The target was a bacterial YdhG-like domain-containing protein: MKKRPSSRKEMKPQKFKSVEEYLASQDPTKARTLRSVIDFILAQFPELESKISWNVPTIYRNGKYVVGLAAFKHHLTFSAWSPRVIEDFKVRLAKFVVWKNCFQIPVDWKIDRKLVKDLVRARLAELD

The starting design was a 63-residue minibinder: QEEEEKEYEQLMKELAIYLSDEEQELFSMQYEAIKGDDDPEEDFKEFLAMLRAYLAEFEAEEQ

Computed backbone of the complex, before any changes:
Amino acid sequence: MKKRPSSRKEMKPQKFKSVEEYLASQDPTKARTLRSVIDFILAQFPELESKISWNVPTIYRNGKYVVGLAAFKHHLTFSAWSPRVIEDFKVRLAKFVVWKNCFQIPVDWKIDRKLVKDLVRARLAELD
Amino acid sequence: QEEEEKEYEQLMKELAIYLSDEEQELFSMQYEAIKGDDDPEEDFKEFLAMLRAYLAEFEAEEQ
Repeated sequence: MKKRPSSRKEMKPQKFKSVEEYLASQDPTKARTLRSVIDFILAQFPELESKISWNVPTIYRNGKYVVGLAAFKHHLTFSAWSPRVIEDFKVRLAKFVVWKNCFQIPVDWKIDRKLVKDLVRARLAELD
Repeated sequence: QEEEEKEYEQLMKELAIYLSDEEQELFSMQYEAIKGDDDPEEDFKEFLAMLRAYLAEFEAEEQ
């Protein structure tokens, strides 16, 4: 009967202090894609701001969640923060893997600017 | 896989007393994105480590 090895040091996960730090930690392809999405949204909706929330990039209006983004090993995710928005867009999102309030995007996604703009607009309308 | 899912469920039970509904939703979205992937093991490991770190921080802040 073997006991567990003593003293194995668990690595603490890296916590990011900024969106820039988060993007710097990602491989270049993911970072470029996420940056293109974030930059486009902030340019189209200058009242919004991006911050790290719970270690992932998040876009806010006055403390309300508008967009969530995350990078995983094989894909990225885009969240409109709303199951209703996702359902309303189900035809336009048909080519994506979709979950309750987010969908999967490829790591090298060529941003569909109209889709992104319309998703953000729909979420903002929900918050109004 | 099933072990990671059980650990996730337990961690979220413990975290729920510290988190708002929106914060719980954020973690559930990440969980769904990982669970649906073809090769989720590395992402699960990193995600659970982050949840464990948050729980430890909350518990340490309790007096």

The site combined the target's strands, which carried Tyr65 and Ser79, with loops rich in aromatic and basic residues. The binder's helix 2 ran from the target's Trp54, Tyr65 and Trp81 to its Phe72 and Trp99. The following loop and the start of helix 3 met target residues Phe72 to His75, and the rest of that helix reached the target's Pro13, Lys15, Trp54 and Asn55. Every structure and binding outcome described here was predicted by a computational model, not measured.

The first candidate, L19Q, changed a binder loop leucine that lay against the target's Trp54. The modelled interface deteriorated, and the starting sequence remained the working design. Glutamine still touched Trp54, but its polar amide was probably a poorer partner for the indole ring than leucine's hydrocarbon.

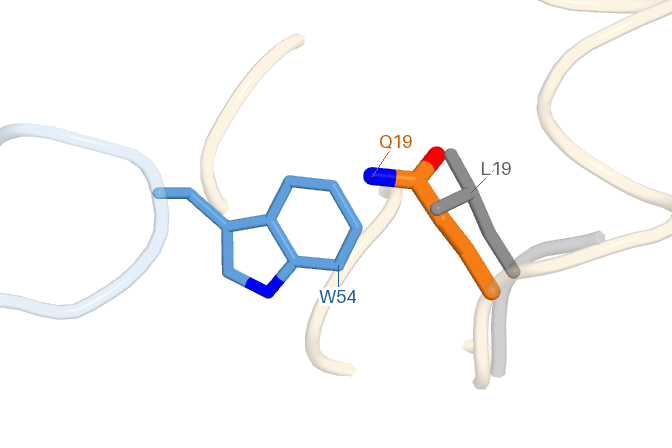
L19Q is shown beside target Trp54, with the old side chain in gray, the new one in orange and the target in blue. These views use one predicted model apiece and draw its polar contacts as dashes; the description keeps to bonds found in a majority of the models.

L26V shortened a helix 2 side chain that contacted the target's Ser53, Trp54, Val56 and Trp81. The modelled interface improved greatly, and this became the working design. Valine stayed against both tryptophans but no longer reached Ser53 or Val56, and binder Glu23 lost its hydrogen bond to target Trp54. These losses did not explain the gain, although a smaller residue may have let the helix settle with less crowding.

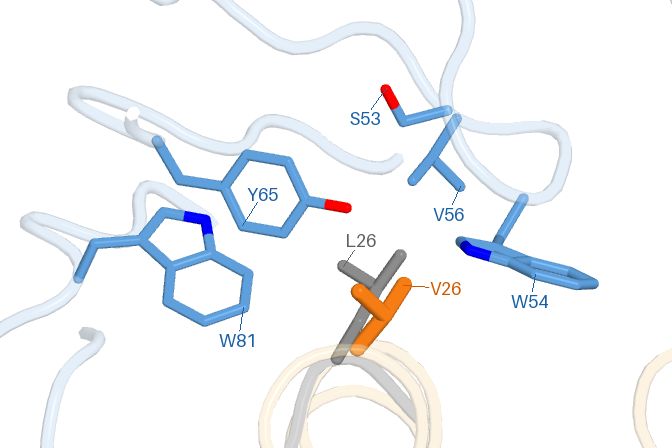
L26V is shown among target residues Ser53, Trp54, Val56, Tyr65 and Trp81.

D43T/F58Y altered two places in helix 3. Binder Asp43 had rested against the target's Phe72 and Lys73 and hydrogen-bonded to the Lys73 backbone, while binder Phe58 had touched target Trp54. A large deterioration followed, and neither change was kept. The complex could not be modelled with confidence, so there were no new contacts to interpret, and neither change could be singled out.

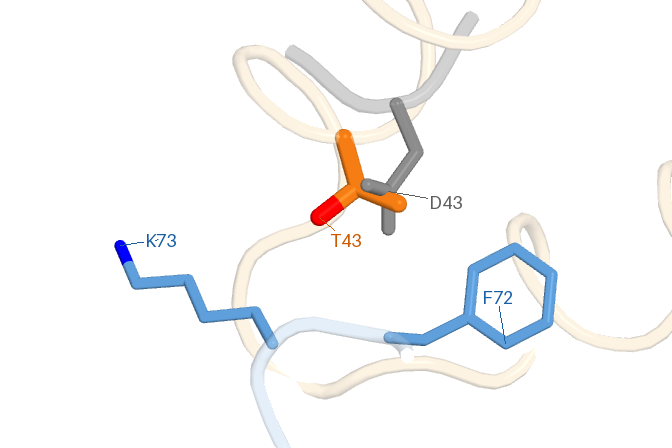
The D43T change appears with target Phe72 and Lys73.

D43E added a methylene to the same aspartate, the partner of target Phe72 and Lys73. The modelled interface deteriorated sharply. Glutamate retained both the packing and the backbone hydrogen bond; elsewhere, binder Asp37 gained contact with target His74 and binder Met29 lost contact with target Trp81. So small a shift hardly accounted for the result, but it suggested that length mattered here even with the charge conserved.

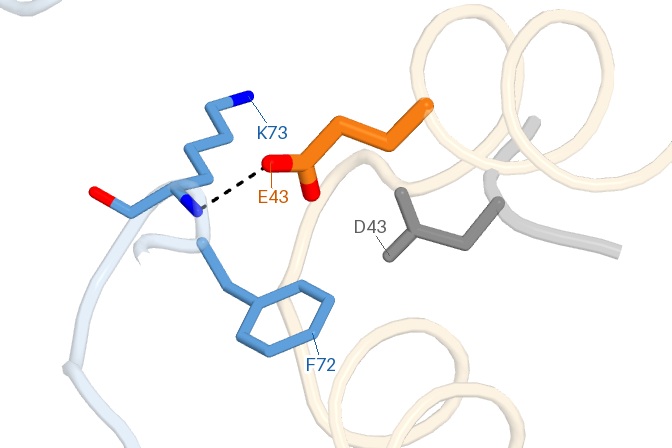
D43E is drawn next to the target's Phe72 and Lys73.

E23D/A53S paired a change in helix 2, where the glutamate leaned on target Trp54, with one in helix 3, where the alanine touched target Pro13. The modelled interface improved, and both joined L26V in the working design. Binder Asp23 stayed against Trp54 and formed hydrogen bonds to it and to target Tyr65. The new serine kept the Pro13 contact and hydrogen-bonded to target Lys15, though binder Ala49 lost touch with Pro13. Better-placed polar groups were a plausible cause, but the two changes were never tested apart.

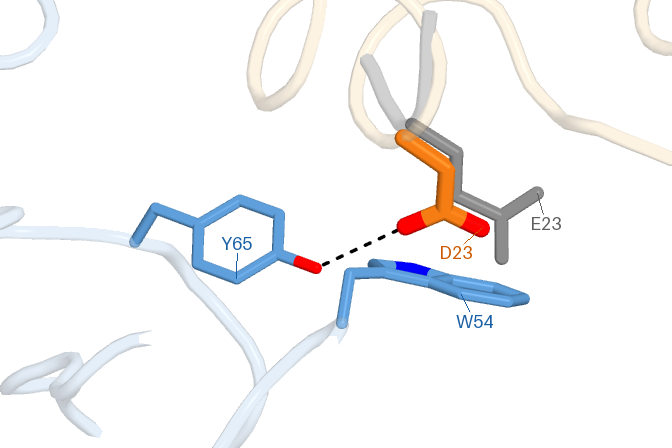
E23D is shown with target Trp54 and Tyr65.

M29Y/D37Y introduced two aromatic rings. In helix 2, Met29 had contacted the target's Ser79, Trp81, Asn101 and Cys102; in the binder's loop, Asp37 had hydrogen-bonded to target His75. The pair caused the modelled interface to deteriorate. Tyr29 left Asn101 but reached target Gly68, Thr77 and the Leu69 backbone, while Tyr37 lay against target Phe72, His75 and Gln104. The His75 hydrogen bond disappeared, as did a salt bridge from binder Glu25 to target Lys100, so the added bulk may have displaced more useful interactions than it supplied.

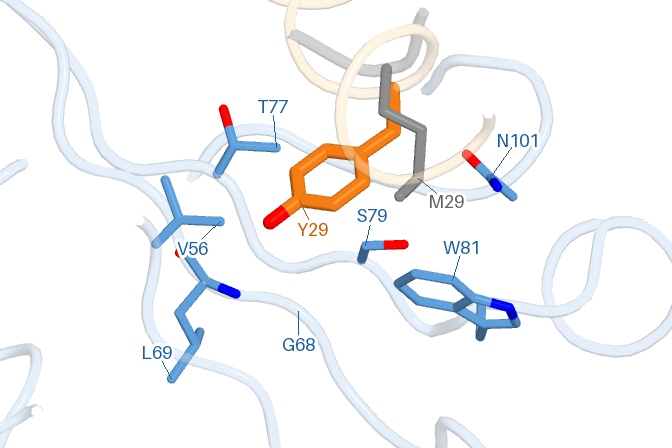
M29Y is shown with target residues including Gly68, Leu69, Thr77, Ser79, Trp81 and Asn101.

E22Q/A33G neutralized a helix 2 glutamate lying against target Tyr65 and Trp81 and, further along the helix, removed a methyl group that touched target Phe72 and Trp99. The modelled interface deteriorated relative to the working design. Binder Gln22 left Trp81 and hydrogen-bonded to the target backbone at Gly63 and Tyr65, while the backbone of binder Gly33 bonded to target His75. Lost aromatic packing or a more flexible helix could have outweighed those bonds.

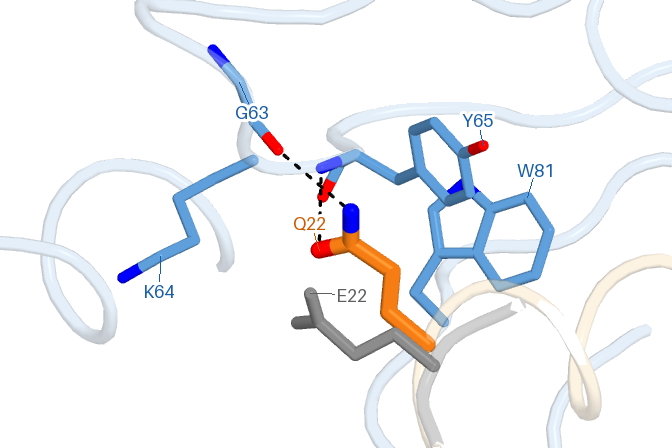
E22Q appears alongside target Gly63, Lys64, Tyr65 and Trp81.

G36A added a methyl group at the end of helix 2, where glycine had made no consistent contact with the target. The result was a deterioration of the modelled interface. Alanine reached target Trp99, and binder Asp37 gained packing against target His75, but binder Met29 lost target Cys102. The contacts offered no clear cause; glycine may have suited the turn out of the helix, since it adopts backbone angles that are costly for alanine.

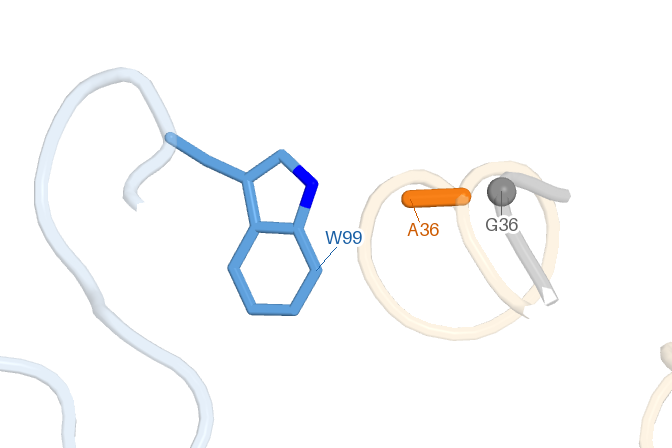
G36A is drawn beside target Trp99.

E22Q/D43P combined the amide at binder position 22, beside target Tyr65 and Trp81, with proline in place of the aspartate that held target Phe72 and Lys73. The modelled interface deteriorated severely. Gln22 again bonded to the target backbone, but Pro43 had no lasting contact. Binder Glu42 lost its salt bridge to Lys73, and binder Asp37 its hydrogen bond to target His75, suggesting a loosened hold on that whole loop.

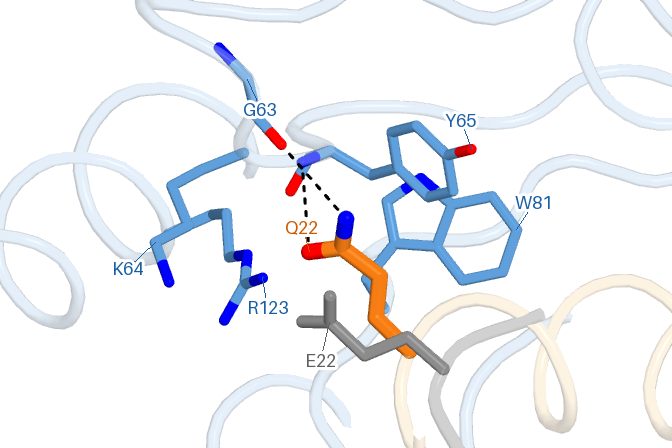
E22Q is shown with target Gly63, Lys64, Tyr65, Trp81 and Arg123.

A33G was then tried alone, removing the methyl group that met target Phe72 and Trp99. The modelled interface deteriorated. Glycine again exchanged those contacts for a backbone hydrogen bond to target His75, and binder Glu22 and Met29 both lost target Trp81. This change was therefore harmful without E22Q, probably because alanine both filled a small space and steadied the helix.

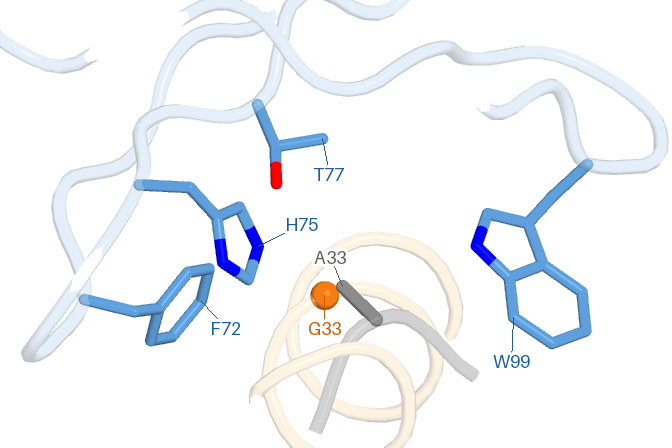
A33G appears among target Phe72, His75, Thr77 and Trp99.

D37E lengthened the binder loop aspartate that hydrogen-bonded to target His75. The modelled interface was essentially unchanged, and the working design kept Asp37. Glutamate preserved the bond and added packing against the histidine, while binder Asp39 lost a salt bridge to target Lys73. The loop apparently had room for either acid.

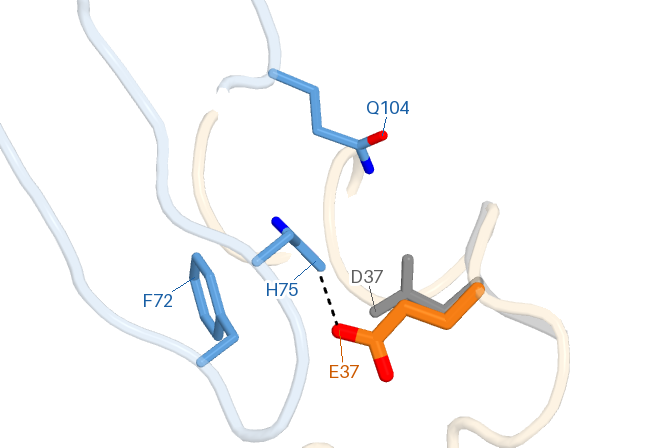
D37E is shown near target Phe72, His75 and Gln104.

E22K/F27I reversed the charge of the helix 2 residue beside target Tyr65 and Trp81 and replaced a phenylalanine that rested on target Trp54. The modelled interface deteriorated greatly. Binder Lys22 kept Tyr65 but lay close to the positive charge of target Arg123, and binder Ile27 still touched Trp54. Binder Glu25 also lost its contacts with target Trp81 and Lys100. Charge repulsion and the loss of an aromatic pairing were both plausible causes, and their shares could not be separated.

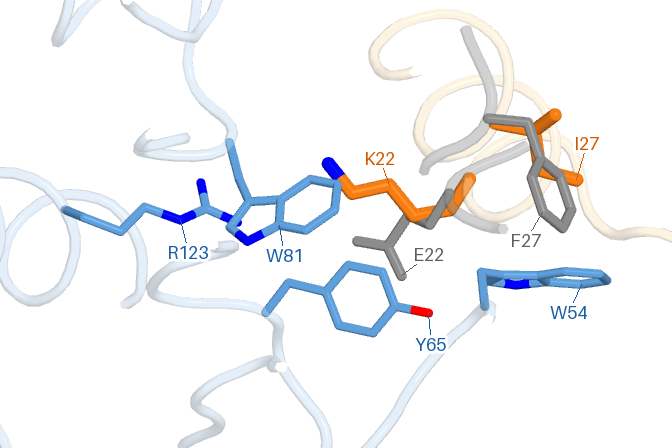
E22K/F27I is drawn with target Trp54, Tyr65, Trp81 and Arg123.

D43P by itself replaced the helix 3 aspartate that contacted target Phe72 and bonded to the Lys73 backbone. The deterioration in the modelled interface was large, as it had been with E22Q present. Proline touched Phe72 but lost Lys73 altogether, and binder Glu25 lost its polar links to target Lys100 and Asn101. The missing backbone bond could not be the whole story at this position, since glutamate had kept it and also fared badly. The site seemed to need aspartate's particular geometry.

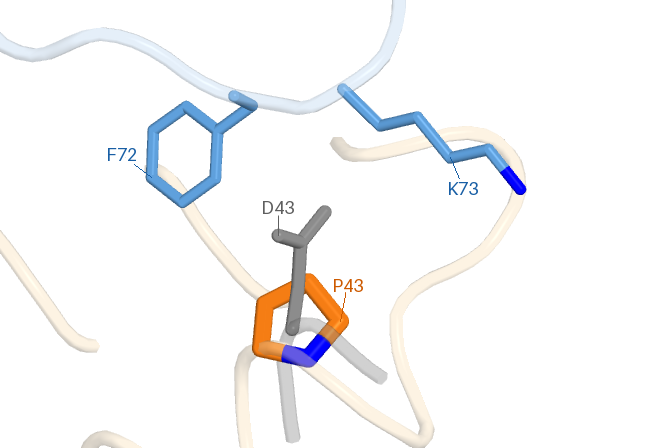
D43P is shown beside target Phe72 and Lys73.

M50L exchanged one hydrophobic residue for another in helix 3, against the target's Pro13, Lys15 and Asn55. The modelled interface held about level, and methionine was retained. Leucine touched the same residues, while binder Asp39 gained a hydrogen bond to target His74 and binder Tyr54 lost one to the Asn55 backbone. Nonpolar bulk of roughly this size appeared to be sufficient.

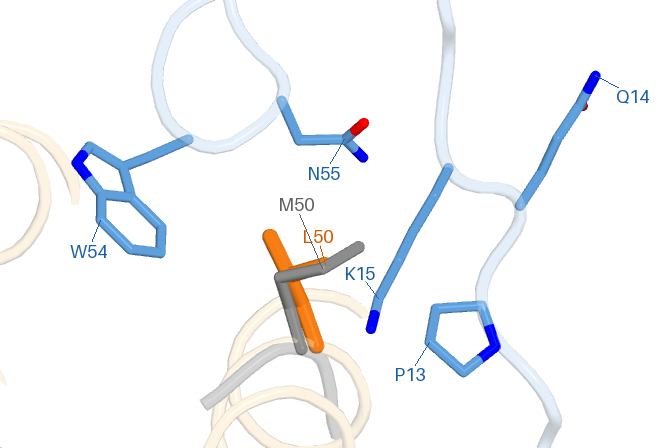
M50L appears with target Pro13, Gln14, Lys15, Trp54 and Asn55.

A33L enlarged the helix 2 alanine that sat against target Phe72 and Trp99. With this change the modelled interface deteriorated. Leucine contacted target Thr77, Cys102, Phe103 and Gln104 instead, with backbone hydrogen bonds to His75 and Gln104. Both glycine and leucine had given up the two aromatic contacts, which suggested that a methyl group was the best fit of the three.

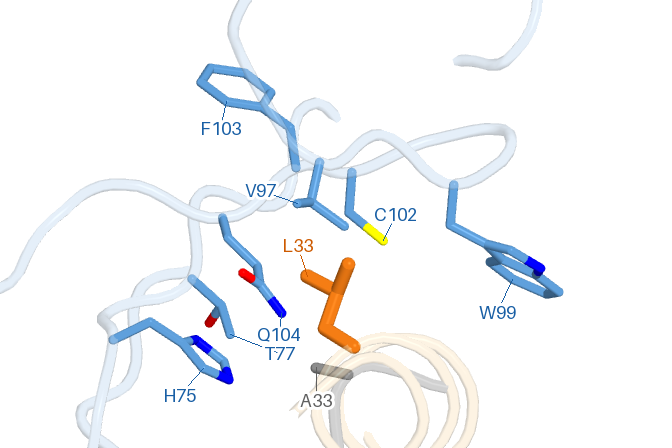
A33L is shown with target residues including His75, Thr77, Trp99, Cys102, Phe103 and Gln104.

Y54F/E57K changed two residues late in helix 3. Binder Tyr54 had lain against target Lys15 and Trp54 and hydrogen-bonded to the Asn55 backbone, while binder Glu57 had formed a salt bridge with Lys15. The modelled interface deteriorated steeply. The phenylalanine touched Trp54 and Asn55 without the hydrogen bond, the new lysine found no stable partner, and binder Met50 also lost Lys15. Removing the hydroxyl, reversing the charge, or both may have released this edge of the site.

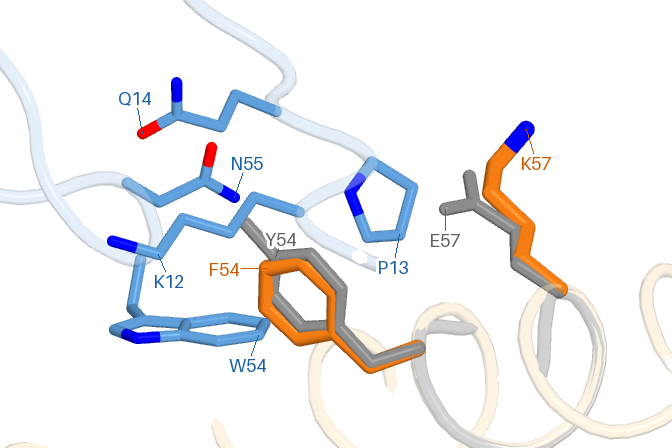
Y54F/E57K is shown near target Lys12, Pro13, Gln14, Trp54 and Asn55, with the old binder overlaid on the new pose.

The best design overall carried E23D/L26V/A53S, and its confidently modelled interface was greatly improved over the start. Its sequence was: QEEEEKEYEQLMKELAIYLSDEDQEVFSMQYEAIKGDDDPEEDFKEFLAMLRSYLAEFEAEEQ

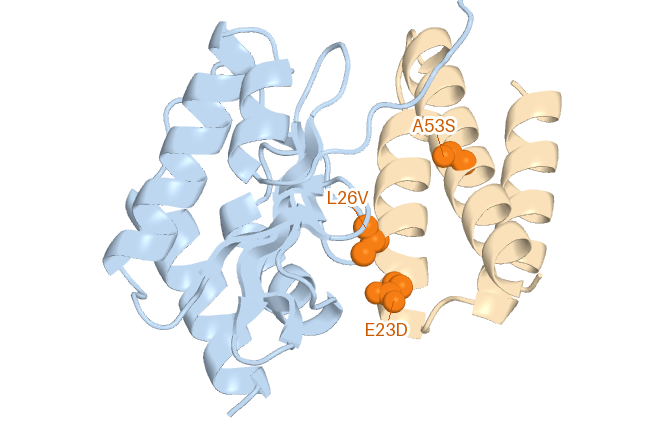
The final complex is shown with the target in pale blue, the binder in pale orange and the changed side chains as orange spheres.

The predictions favored a binder that met this target's aromatic surface with compact side chains on helix 2. The clearest gain came from valine in place of leucine at binder position 26, against target Trp54 and Trp81. Alanine suited position 33, against target Phe72 and Trp99, and glycine suited position 36. Leucine was preferred to glutamine at position 19, beside target Trp54. Binder Asp23 and Ser53 were favored as a pair, offering hydrogen bonds to target Trp54, Tyr65 and Lys15.

At the target's Phe72 to His75 loop, the predictions strongly favored aspartate at binder position 43 and accepted either acid at 37. Elsewhere, binder position 50 took methionine or leucine. Support for keeping the binder's Glu22, Phe27, Met29, Tyr54, Glu57 and Phe58 was less direct, because each was changed only in combination. The changes to avoid were replacing binder Asp43, resizing Ala33 and, on the evidence of paired changes, placing lysines near target Lys15 or Arg123 or tyrosines at binder positions 29 and 37. Predicted binding appeared to depend more on how well a side chain fitted than on how much of the target it touched.